The target is WD repeat-containing protein LWD1-like: MKIPKQDCPLLRLEWNKRDPRFIATVGMDSNKVVILDIRFPTTPLMELSKHKASVNAISWSPRTGRQICSAGDDSRALIWEVVSKDGVRPDYSGAGANSQVEPEMLYGSTAAINNVSWSPAELDWIAIAFLTKLQLLKV

The starting binder is a nanobody, numbered sequentially along its chain: EVQLVESGGGLVQPGGSLRLSCAASGGDASLGLVGWFRQAPGKEREFVAAIWSSEGRTAYADSVKGRFTISADNSKNTAYLQMNSLKPEDTAVYYCAKLNLGITWDWGQGTLVTVSS

Structure prediction before any mutation:
Amino acid sequence: MKIPKQDCPLLRLEWNKRDPRFIATVGMDSNKVVILDIRFPTTPLMELSKHKASVNAISWSPRTGRQICSAGDDSRALIWEVVSKDGVRPDYSGAGANSQVEPEMLYGSTAAINNVSWSPAELDWIAIAFLTKLQLLKV
Amino acid sequence: EVQLVESGGGLVQPGGSLRLSCAASGGDASLGLVGWFRQAPGKEREFVAAIWSSEGRTAYADSVKGRFTISADNSKNTAYLQMNSLKPEDTAVYYCAKLNLGITWDWGQGTLVTVSS
Repeated sequence: MKIPKQDCPLLRLEWNKRDPRFIATVGMDSNKVVILDIRFPTTPLMELSKHKASVNAISWSPRTGRQICSAGDDSRALIWEVVSKDGVRPDYSGAGANSQVEPEMLYGSTAAINNVSWSPAELDWIAIAFLTKLQLLKV
Repeated sequence: EVQLVESGGGLVQPGGSLRLSCAASGGDASLGLVGWFRQAPGKEREFVAAIWSSEGRTAYADSVKGRFTISADNSKNTAYLQMNSLKPEDTAVYYCAKLNLGITWDWGQGTLVTVSS
């Protein structure tokens, strides 16, 4: 029997669709999304830590590659601006490493969100999945 | 615990080629995200290339684009770095690294590449 399709990932990791320097990942049972710049592997670029429970899904914006959506067991979908037009946002880099990172948008659902998918680059919506429902969010 | 062993380093003349290998063994030896980094004497470690082995997606430092090619053989849990058109400034210890589930990197011990006439 052949091996299953490649839709069964071994690690919760999303490589930025527009800029291969940037990777978003979530550790096992973690409420934090970690953004890495592959060029500087020993220091995470930023940690996105406003979720109050495990993060279940992440998805980069395909239009610009500057935003990421995270969603999880706290019934929240959060949208973050993590890359500026000139690369790393200035207020997330430098000596202010302990600065609080805040989401640009927040959506609350009625149950844990199990999956998130950003629309194709030409469109401006995000799909979130919770319970047996699918909901589209205008962004 | 996973172990990474680099091999294939050595002395080569400018314009020459070398192929580095990074074999993963022990623990969770599946490759996932693997990168090559290098450190010349007196300099900071710098990124060379990376591959997300399940999708074959790659990234390269500007200084090596067009000359170096990263690849992976998941059946052997081995990543490769083909280095062509080598220059003296490519002289460094080359390290491979694998991102683990704790979002830290497991590093190999390094293999020395010397490019000189």

All structures and binding outcomes here are computed predictions, not measurements.

Round 1: Does A50K+T58F+L101Q gain or lose affinity?

Prediction: It loses a great deal. The binder's Ala50 and Leu101 start against the target's Ile38 and Leu11, while its Thr58 is peripheral. The variant has no reliable pose, but putting charged and polar groups against hydrocarbon is a plausible problem.

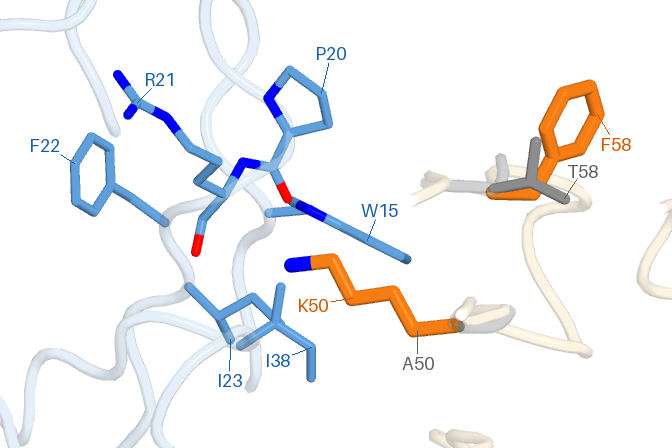
A50K+T58F laid onto the earlier pose near target Trp15, Pro20 and Ile38, with old side chains gray, new ones orange and target residues blue. Only one of the repeated predictions is pictured each time, with dashes for its possible hydrogen bonds; a bond that most other predictions lack is treated as absent in the text.

Round 2: Does A50L+A59S+L99V reduce affinity?

Prediction: Yes, it seems to fall sharply. The original side chains meet target Ile38, Pro20 and Leu36, respectively. The new contacts are uncertain, so crowding from leucine, polarity from serine and lost reach from valine all remain possible causes.

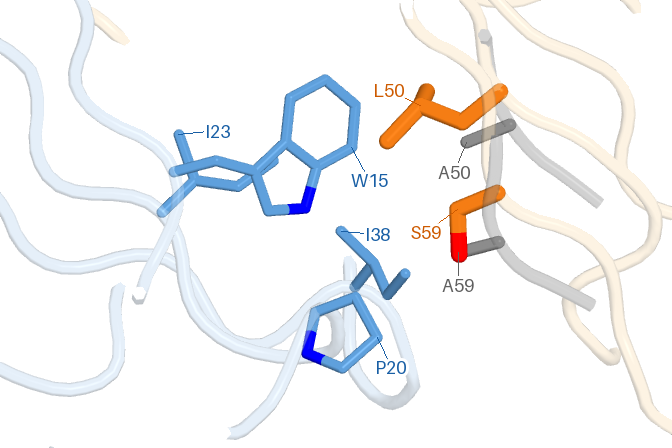
A50L+A59S near target Trp15, Pro20, Ile23 and Ile38.

Round 3: What is the verdict on W52F+R57Y+W105A?

Prediction: Detrimental. In the baseline, binder Trp52 lies against target Leu13 and Trp15, while binder Arg57 and Trp105 hydrogen-bond to the target's backbone. Disturbing all three may cost too much, though the variant cannot be placed with confidence.

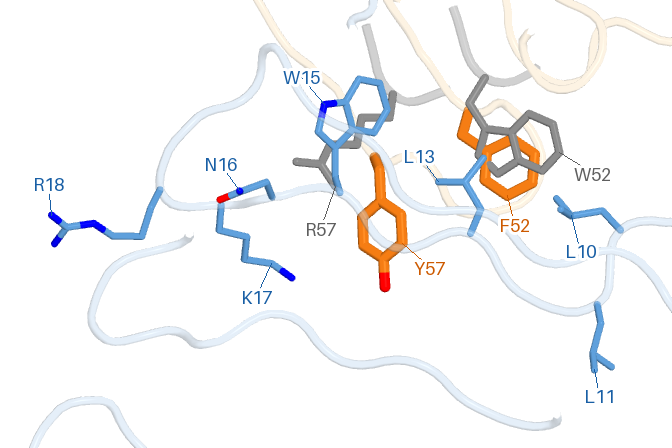
W52F+R57Y near target Leu13, Trp15 and Asn16.

Round 4: Is binding increased, decreased or unchanged by W105F?

Prediction: Essentially unchanged. Phenylalanine still touches target Pro41 but gives up tryptophan's hydrogen bond to that residue and its contact with target Ile38. The bond appears dispensable. The starting design remains the baseline.

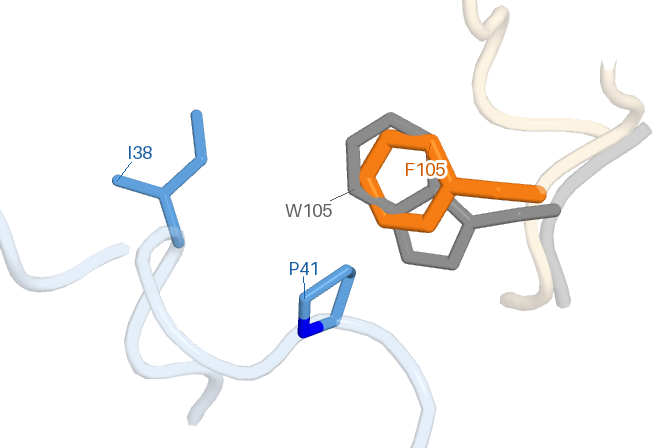
W105F beside target Ile38 and Pro41.

Round 5: True or false, A59I+I103F+W105L binds less well than the baseline?

Prediction: True, by a wide margin. Binder Ile103 ordinarily nestles among target Thr25, Val26, Val34 and Leu36, where a rigid ring may fit poorly. But the other edits alter the partners of target Pro20 and Pro41, and no dependable pose separates these effects.

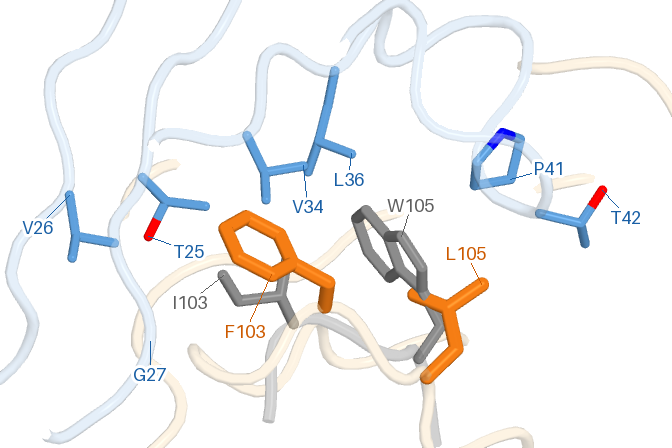
I103F+W105L laid onto the earlier pose near target Thr25, Val34, Leu36 and Pro41.

Round 6: Does L101R+I103V+W105F gain or lose affinity?

Prediction: It loses heavily. Arginine puts a charge where leucine met target Leu11, and valine shortens the side chain facing the target's strands. Since W105F is tolerated alone, suspicion falls on these two edits or the combination, though the bound arrangement is unresolved.

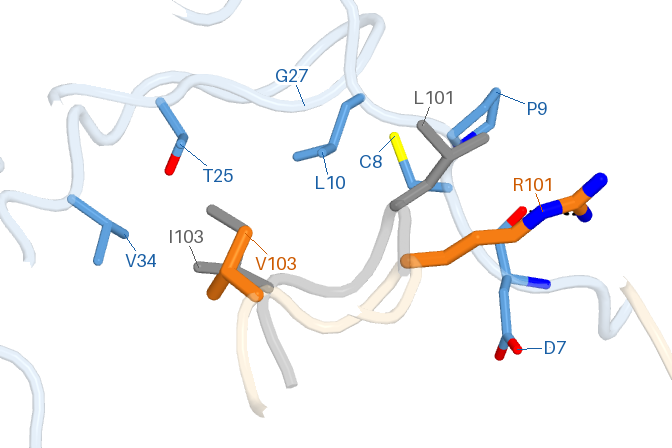
L101R+I103V near target Asp7, Leu10, Thr25 and Val34.

Round 7: Does L33A+I51V+T58K reduce affinity?

Prediction: Yes, it seems to decrease. Binder Leu33, in CDR1, reaches target Leu13, Trp15 and Ile23, whereas binder Ile51 and Thr58 only graze the surface. Trimming that leucine is a likely cost, but there is no trustworthy pose to check.

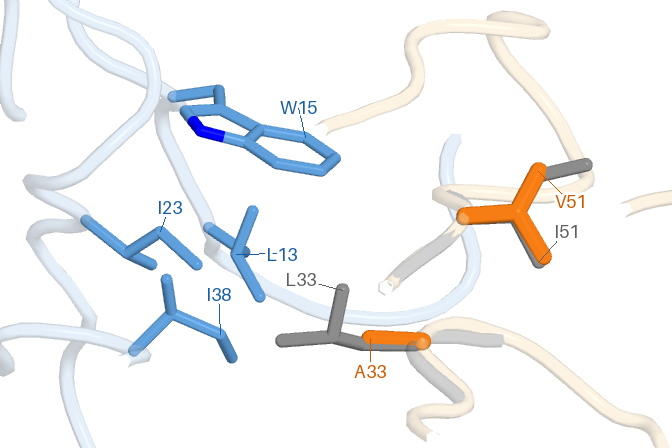
L33A+I51V laid onto the earlier pose near target Leu13, Trp15 and Ile23.

Round 8: What is the verdict on W52L?

Prediction: Beneficial. In CDR2, leucine meets the same target residues as tryptophan did, Leu13 and Trp15, so the contacts alone do not explain the gain. A smaller, branched side chain may settle more easily against this hydrophobic strand. W52L joins the baseline.

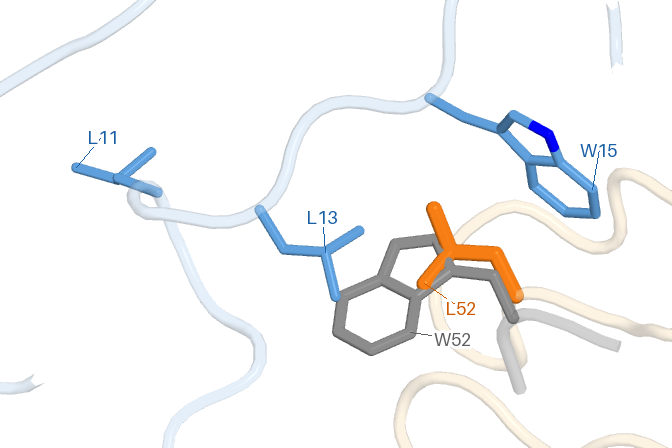
W52L beside target Leu11, Leu13 and Trp15.

Round 9: Is binding increased, decreased or unchanged by I103V?

Prediction: About the same. In the new baseline, Ile103 of CDR3 rests on target Thr25 and Val34, and valine keeps both contacts. It is a carbon smaller but also branches next to the backbone, which may preserve the fit. The baseline keeps isoleucine.

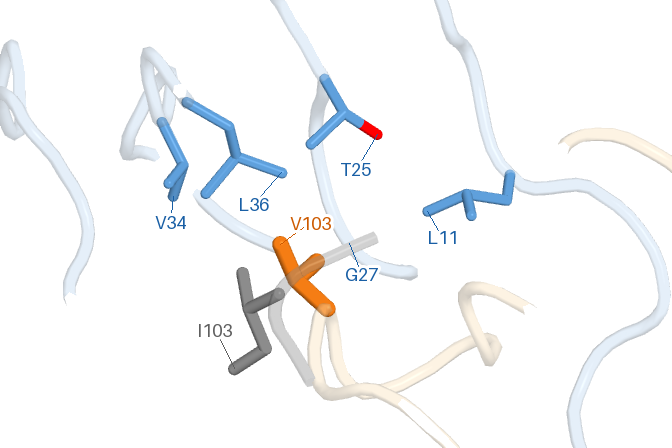
I103V beside target Thr25, Val34 and Leu36.

Round 10: True or false, A59M+L101A+W105F binds less well than the baseline?

Prediction: False, it binds better. Binder Ala59 touches only target Trp15 at this stage, while the long, flexible methionine also reaches Pro20, Arg21 and Arg39. Binder position 101 leaves target Lys5 and merely brushes Cys8 and Leu11. Binder Phe105 stays against target Ile38 and Pro41, without the hydrogen bond.

The pose also shifts, bringing binder Ile103 onto target Leu36 and binder Ala50 off target Trp15. Methionine's reach is an appealing explanation, but this round does not isolate it. All three edits enter the baseline.

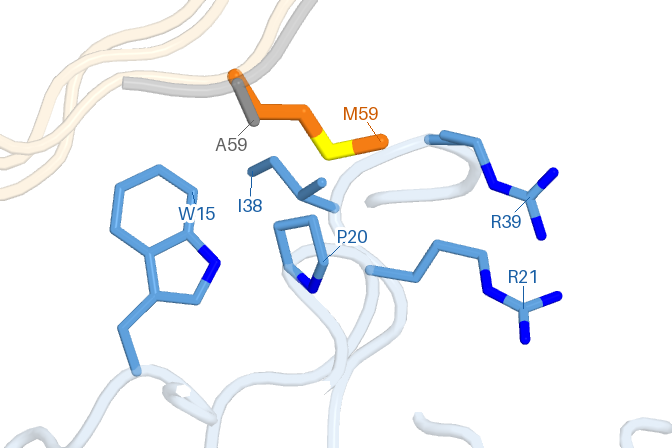
A59M among target Trp15, Pro20, Arg21 and Arg39.

Round 11: Does R57Q+M59A+I103L gain or lose affinity?

Prediction: It loses a lot. Binder Gln57 lacks arginine's hydrogen bonds to the backbone of target Trp15 and Asn16, and binder Ala59 retreats to target Trp15 alone. Binder Leu103 picks up target Leu10 but releases Leu11, Val26 and Leu36. The interface thins in several places, so no single edit takes the blame.

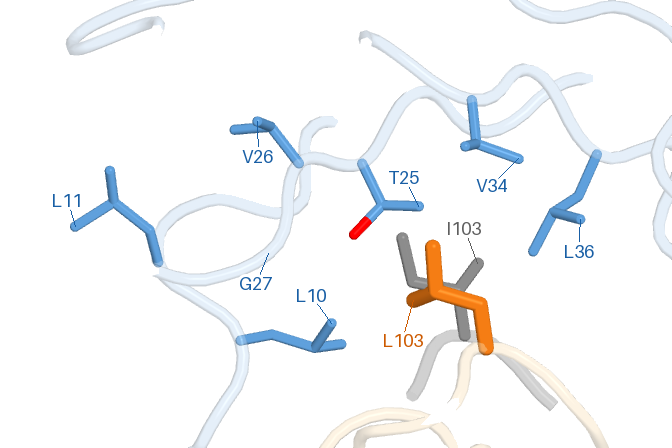
I103L near target Leu10, Leu11, Thr25, Val34 and Leu36.

Round 12: Does S30A+A50V+L52V reduce affinity?

Prediction: Yes, it seems to drop steeply. Binder position 30 makes no lasting contact either way. The shorter Val52 no longer reaches target Leu13, while the bulkier Val50 adds target Trp15. Nearby, binder Leu33 and Phe47 lose contacts and Arg57 loses a hydrogen bond, suggesting that the redistributed bulk unsettles the whole patch.

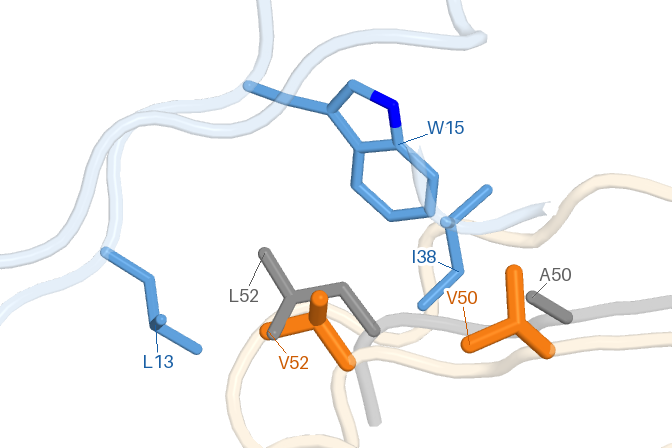
A50V+L52V beside target Leu13, Trp15 and Ile38.

Round 13: What is the verdict on R57L?

Prediction: Neutral. Leucine cannot make arginine's hydrogen bonds to the target's backbone, yet it still lies along target Trp15 and Lys17, and binder Ala50 regains contact with that tryptophan. Nonpolar contact may compensate, or the bonds may contribute little. The baseline keeps arginine.

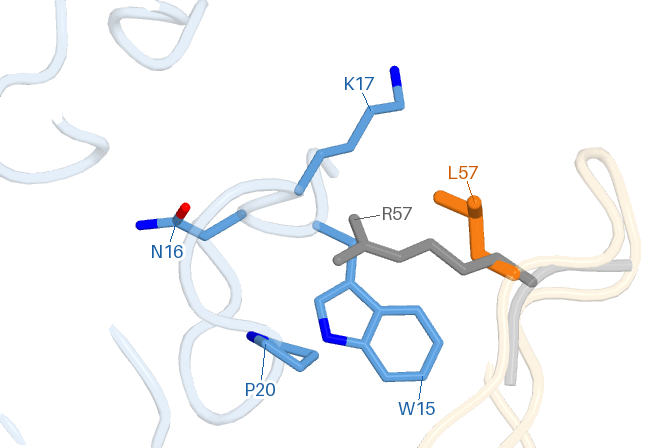
R57L beside target Trp15, Asn16 and Lys17.

Round 14: Is binding increased, decreased or unchanged by I51M+S54A+L99S?

Prediction: Decreased. Binder positions 51 and 54 hardly engage the target before or after. Its Leu99, however, covers target Leu11 and Leu36, and small, polar serine abandons both. Binder Leu52 and Ile103 also lose target Leu13 and Leu36, respectively. A gap in the hydrophobic contact is the likeliest reading, although L99S is not tested alone.

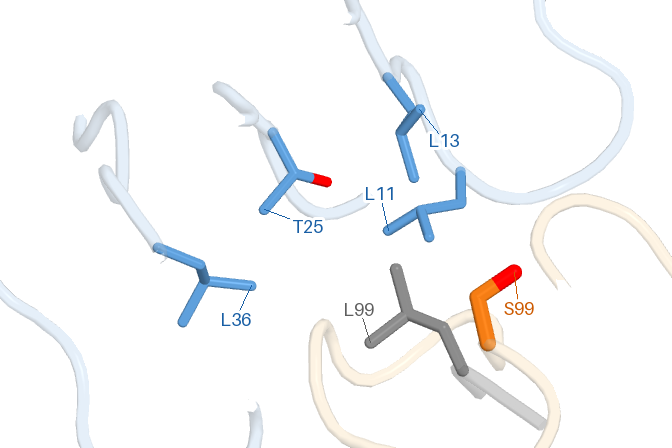
L99S near target Leu11, Leu13 and Leu36.

Round 15: True or false, S30K+S53L+I103M binds less well than the baseline?

Prediction: True, it binds less well. Binder positions 30 and 53 form no stable target contacts. Its Met103 keeps most of isoleucine's partners but misses target Leu36. An unbranched chain may fill this spot less snugly, though the other edits could act indirectly.

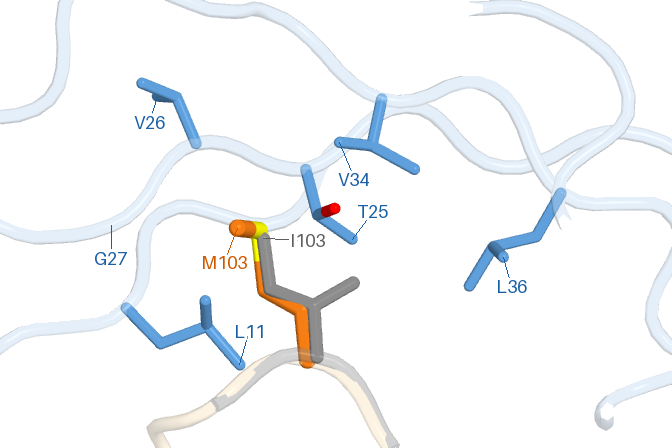
I103M beside target Leu11, Thr25, Val34 and Leu36.

Round 16: Does A101L gain or lose affinity?

Prediction: Neither, it holds about steady. Restoring leucine trades glancing contacts with target Cys8 and Leu11 for contact with Leu10. The baseline keeps alanine. With this reversal and the earlier W105F both neutral, A59M looks the likeliest source of round 10's predicted gain.

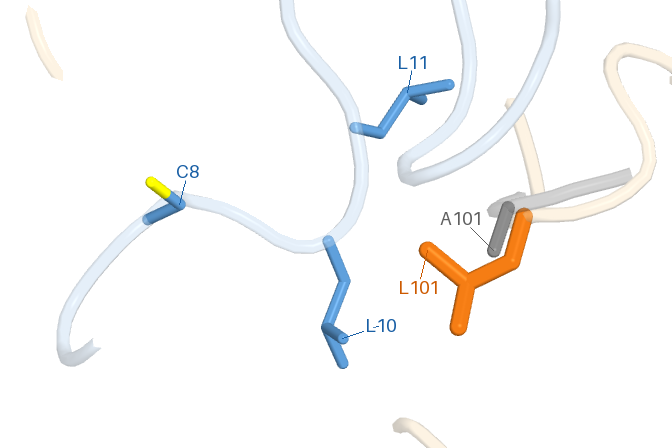
A101L near target Cys8, Leu10 and Leu11.

The best design carries W52L+A59M+L101A+W105F and is predicted to bind far better than the start, with moderate confidence in its modeled interface. Its sequence is: EVQLVESGGGLVQPGGSLRLSCAASGGDASLGLVGWFRQAPGKEREFVAAILSSEGRTMYADSVKGRFTISADNSKNTAYLQMNSLKPEDTAVYYCAKLNAGITFDWGQGTLVTVSS

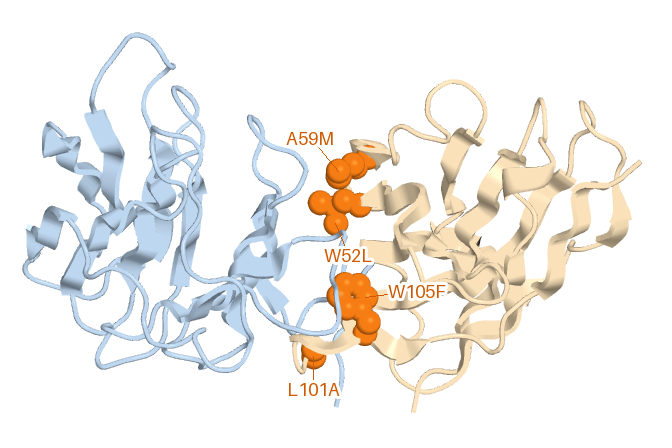
The final complex, with the target pale blue, the binder pale orange and the side chains of W52L+A59M+L101A+W105F as orange spheres.

Against this target, the predictions favor a hydrophobic binding face with carefully sized side chains. The target's Leu13 and Trp15 suit leucines at binder positions 33 and 52, with leucine outperforming tryptophan at 52. The target's Leu11, Thr25, Val34 and Leu36 suit binder Leu99 together with isoleucine at 103, where valine is also tolerated in an earlier baseline. A long, flexible Met59 appears useful for reaching the target's loops around Pro20 and Arg39.

The target's Ile38 and Pro41 are covered by the binder's aromatic Phe37, Phe47 and Trp107, none of them edited, and by phenylalanine or tryptophan at 105. Binder position 57 accepts arginine or leucine, and 101 accepts alanine or leucine. The hydrogen bonds from 57 and 105 seem optional.

The predictions disfavor designs that enlarge binder Ala50, shorten Leu33, Leu52 or Leu99, put polar or charged groups at 101, or place leucine, methionine or phenylalanine at 103. Each of those warnings comes from combined edits, so treat it as a likely risk rather than an established cause.